Q: What are the two sequences?

A: The target is a PadR family transcriptional regulator from Halobacteria, possibly one domain of it: MATFTGFQRDQLMVIAGLDNPSGQALKEDLEKEYDSEINHGRLYPNLDTLVYSGFVEKGTIDRRTNSHQITEEGRSALTDHLEWEQQYF

The starting design is a 92-residue minibinder: MTYYEKVIEIAKEAGYTVVQDQPDPELNARATDIITRRDDGRYRLVWLQVRLDKETIVLGASIYSDDDLEPLGEPESETVNTLEELEAFLRQ

Experimental measurements play no part here; structures and binding effects alike are computational predictions.

Q: Where does the binder sit?

A: Its strands meet the target's E37–N39 loop and the helical stretch from H40 to D48, while its loops reach target T5–F7 and R64. Each step edits the baseline, the best design so far.

Q: Does Q20S+W47P retain, exceed or fall short of the starting design's binding?

A: It is predicted to exceed it and becomes the baseline. On the first strand, S20 hydrogen-bonds to target N39, whereas Q20 bonds to target E37. On the third, the large W47 covers target H40, G41, Y44 and P45, while proline touches only H40. Less packing does not readily explain a gain, and neither edit can be credited alone.

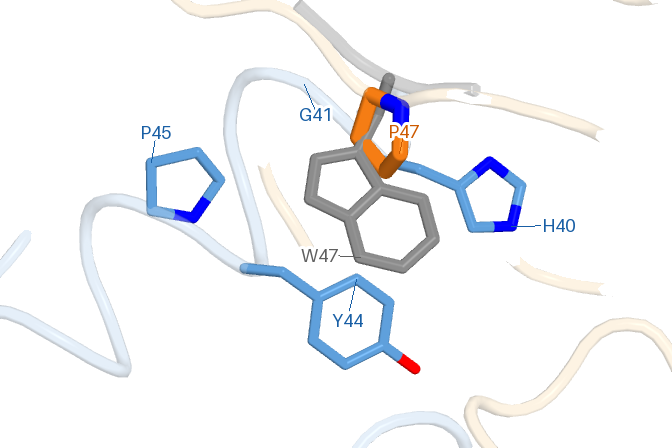
W47P near target H40, G41, Y44 and P45, with the old side chain gray, the new one orange and target residues blue. The close-ups each come from a single predicted structure, whose polar contacts are dashed; the discussion ignores those that don't recur across predictions.

Q: Would D24G+L27E disrupt binding?

A: Yes, severely, the prediction says, leaving no reliable bound arrangement. In the baseline, D24 on the first strand forms a salt bridge with target R42 and a hydrogen bond with N46, and loop residue L27 rests against target T5. Losing the carboxylate or charging that nonpolar contact could each be costly.

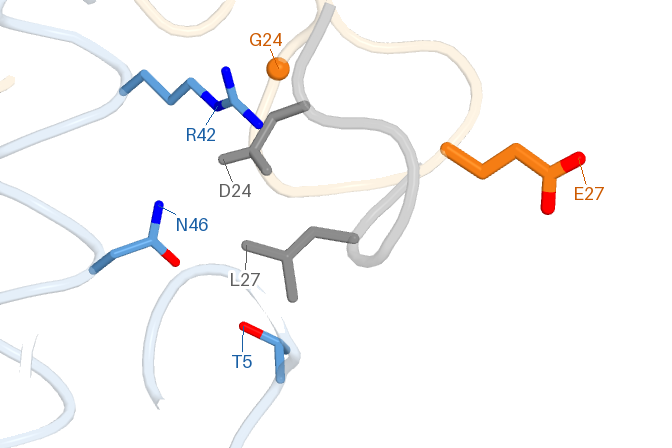
D24G+L27E beside target T5, R42 and N46.

Q: Weaker or stronger: the binder with Q49K+D66E?

A: Much weaker, as modelled, with no dependable placement. Q49 on the third strand lies against target P45, while the binder's loop residue D66 has no lasting contact. A charge may be unwelcome beside the nonpolar proline ring, though the edits are not separated.

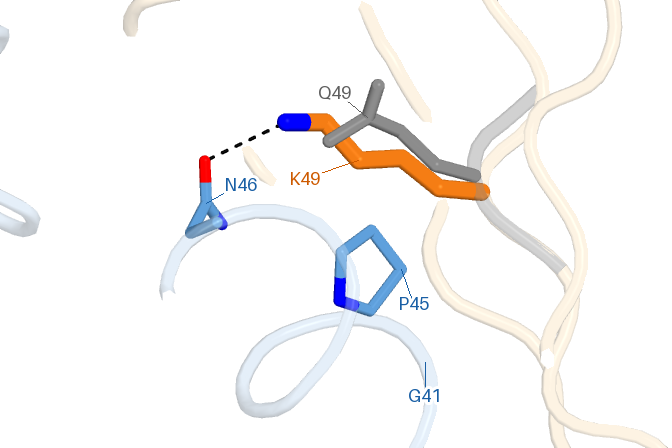
Q49K beside target G41, P45 and N46.

Q: How does E26L+E76F compare with the baseline?

A: It falls far short in predicted binding. Loop residue E26 hydrogen-bonds to the backbone of target G6 and F7; leucine cannot, and keeps only the packing against T5. Position 76, also in a loop, merely grazes target D48 before and after, and loses a faint contact with K58. Either new hydrophobic side chain could be responsible.

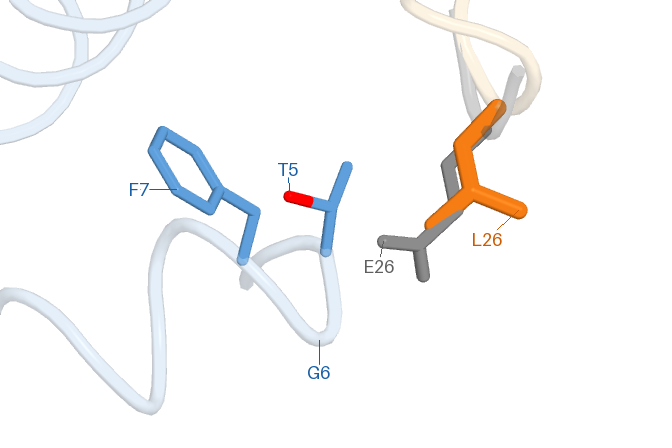
E26L beside target T5, G6 and F7.

Q: Would Q22H+I63L disturb binding?

A: No, predicted binding is about the same, and the baseline stays. On the first strand, histidine trades Q22's bonds to the backbone of target E37 and N39 for one to E37, and stops touching I38. On the fifth, L63 loses isoleucine's contact with target H40. A new bond from binder S20 to target E37 may compensate.

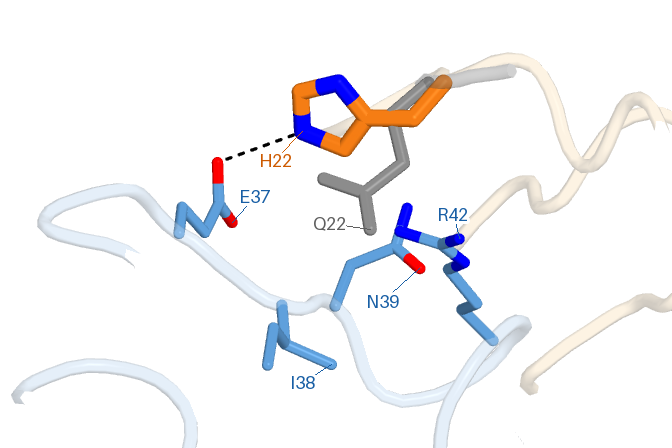
Q22H beside target E37, I38, N39 and R42.

Q: Weaker or stronger with P23Q+Q49D?

A: Much weaker, by prediction. Position 23 on the first strand only brushes target R42 either way, D49 still meets target P45, and binder E70 even gains a salt bridge to target R64. These contacts do not explain the drop. Charge beside P45 is again a suspect, as is losing proline's rigidity.

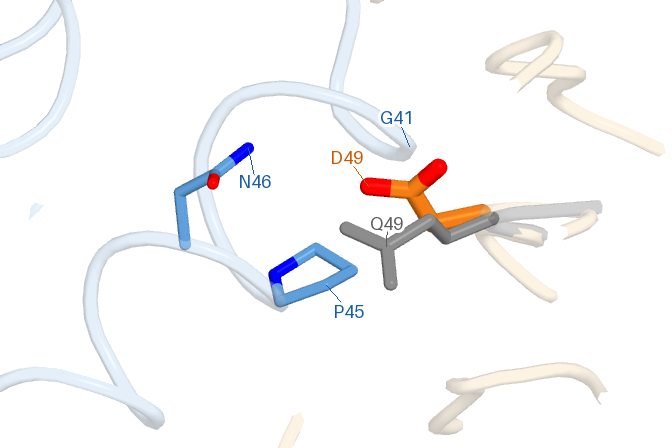
Q49D beside target G41, P45 and N46.

Q: Does A31R+E70Q match the baseline?

A: It is computed to fall far short, and its position on the target is uncertain. A31 on the second strand nestles against target G41 and R42, its backbone bonded to N39, so arginine might be repelled by R42. Loop residue E70, which bonds to the backbone of target G23 and Q24, also loses its charge.

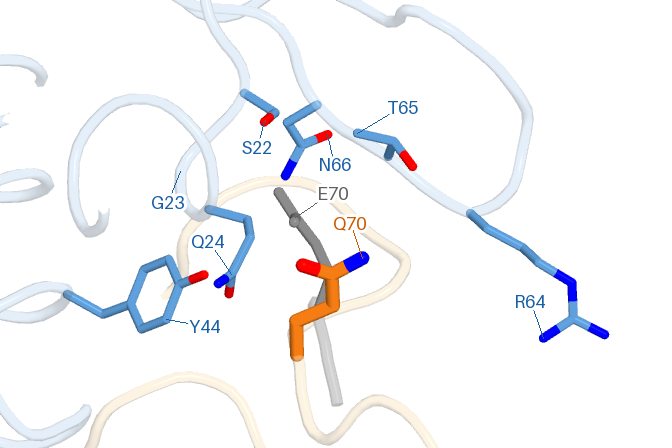
E70Q, laid onto the earlier design's pose, near target G23, Q24, Y44 and R64.

Q: Would E26G+D66N disrupt binding?

A: No, it looks undisturbed in the prediction, and the baseline stays. G26 gives up both bonds to the target backbone and hardly reaches T5, while binder position 66 remains without a steady partner. Those bonds therefore seem dispensable, and their loss is a poor explanation for the E26L+E76F result.

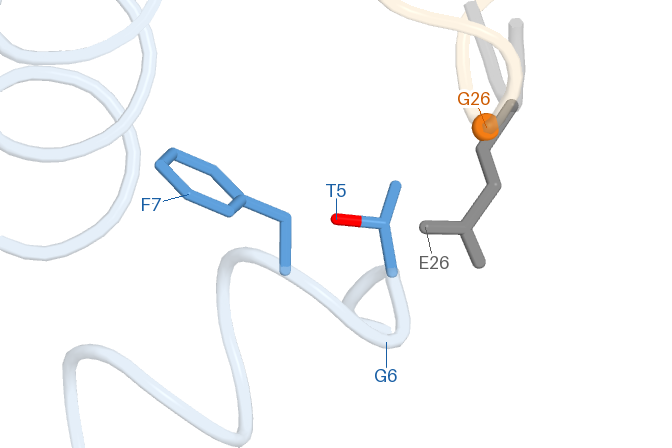
E26G beside target T5, G6 and F7.

Q: Weaker or stronger with A31V+L69T?

A: Far weaker, as computed. V31 keeps alanine's contacts with target N39, G41 and R42, and loop position 69 makes no consistent contact in either form. Binder Q22 loses touch with target I38, hinting that the branched valine shifts the local fit.

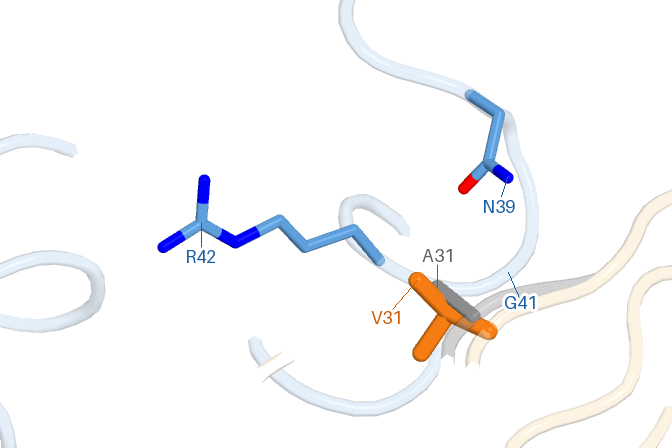
A31V beside target N39, G41 and R42.

Q: Does S20E+E26Q retain the baseline's binding?

A: It is expected to fall short. E20 loses serine's bond to target N39 and brings a negative charge near target E37, a plausible repulsion. Q26 still bonds to the backbone of target F7 but only packs against G6. Binder L72 also comes away from target R64.

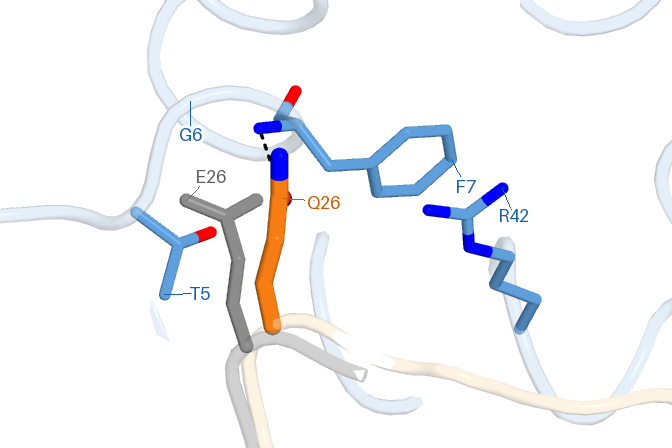
E26Q beside target T5, G6, F7 and R42.

Q: Would S20N+Q49F harm binding?

A: Yes, modelled binding weakens. N20 touches target N39 without serine's hydrogen bond, and F49 lies against target P45 with no new partner. Phenylalanine is uncharged, so if position 49 is responsible, charge cannot be its only sensitivity.

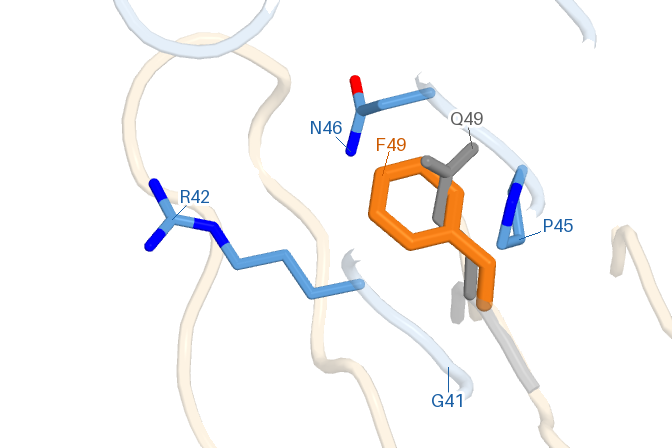
Q49F beside target G41, R42, P45 and N46.

Q: Weaker or stronger with E70D+S77L?

A: Stronger, by prediction, and this becomes the baseline. Loop residue S77 hydrogen-bonds to target D48; leucine instead spreads across target Y44, P45 and D48, plausibly burying the two rings. The shorter D70 releases the backbone of target G23 and Q24 and just grazes R64, while binder E74 gains packing and a hydrogen bond with target N66. Either edit, or both, could supply the gain.

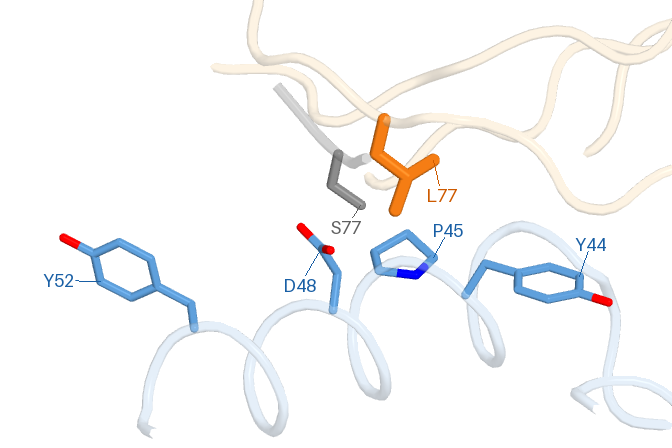
S77L beside target Y44, P45, D48 and Y52.

Q: How does A31V+L45F measure up to that baseline?

A: It falls far short in the prediction. On the third strand, F45 meets target H40 just as leucine does. V31 again keeps its neighbours while binder Q22 loses target I38. The same pattern with a different companion edit casts suspicion on valine.

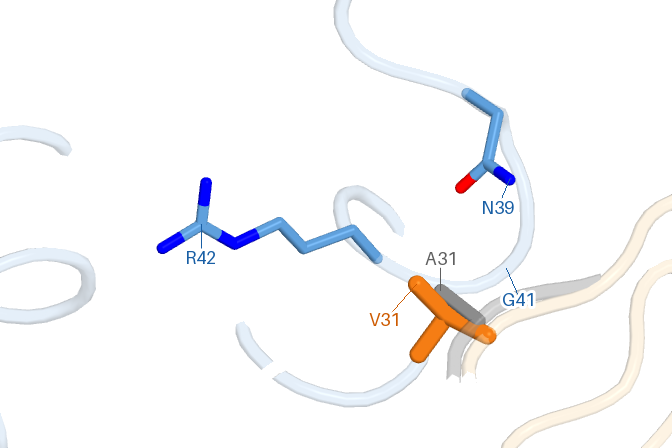
A31V beside target N39, G41 and R42.

Q: Would A31E+D68E disrupt binding?

A: No, computed binding holds about level, and the baseline stays. E31 adds a salt bridge to target R42 and a bond to N46, which binder Q49 now also bonds to. Possibly offsetting this, loop residue E68 loses aspartate's salt bridge to target R64, and binder Q22 and D24 shed some contacts. Position 31 evidently can hold a larger residue, so branching and charge may matter more than size.

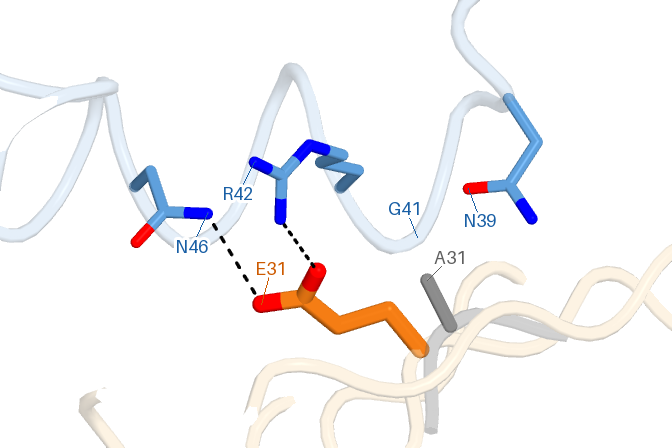
A31E beside target N39, G41, R42 and N46.

Q: Weaker or stronger with S20D+L77N?

A: Weaker, as modelled, despite a new salt bridge from binder E76 to target K58. D20 preserves the bond to target N39. N77 bonds to the backbone of target Y44 and still touches D48, but abandons leucine's packing on Y44 and P45, which suggests that nonpolar cover is worth more here.

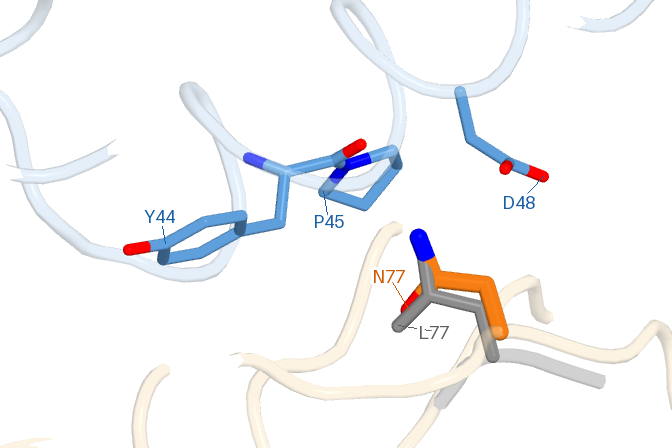
L77N beside target Y44, P45 and D48.

Q: Does S20T+E26V keep the baseline's binding?

A: It is predicted to fall far short. T20 bonds to target N39 but no longer packs against it, and V26 touches only target T5. Nearby, binder D24 loses its salt bridge to target R42, and L27 leaves T5. Since glycine is tolerated at 26, a bulky hydrophobic residue may be unsettling this loop.

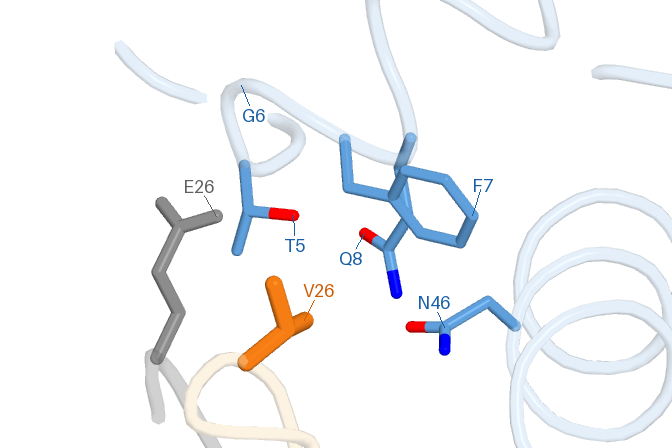
E26V beside target T5, G6, F7, Q8 and N46.

Q: Which design is best overall?

A: The one carrying Q20S+W47P+E70D+S77L, predicted to bind far better than the start: MTYYEKVIEIAKEAGYTVVSDQPDPELNARATDIITRRDDGRYRLVPLQVRLDKETIVLGASIYSDDDLDPLGEPELETVNTLEELEAFLRQ

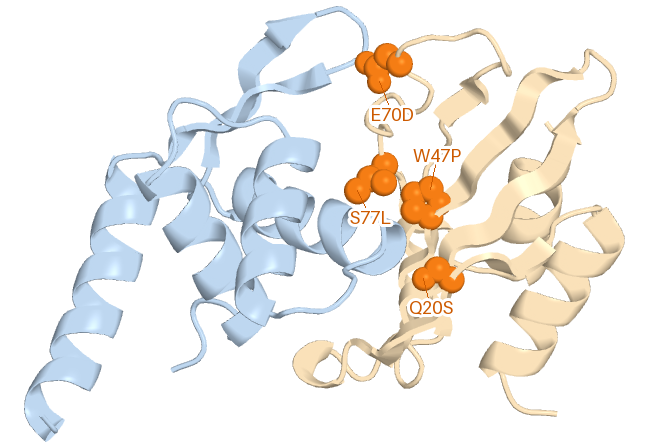
The final complex, with the target pale blue, the binder pale orange and side chains that differ from the start as orange spheres.

Q: What does this target want from a binder?

A: The predictions favor small, polar S20 at target N39, acidic D24 at R42, and nonpolar L77 over Y44 and P45. In the final model, binder Q22 and D33 bond to the target backbone between E37 and G41, L45 and P47 meet H40, and Q49 and V58 meet P45. Binder D68 pairs with target R64, while E74, in a loop carrying the shorter D70, bonds to target G23, R64 and N66.

On the binder, they favor alanine or glutamate at 31 over valine or arginine, glutamate or glycine at 26 over leucine or valine, and glutamine at 49 over charged or aromatic residues. They also argue against enlarging S20 or making 77 polar. Because the edits come in pairs, each preference is an inference.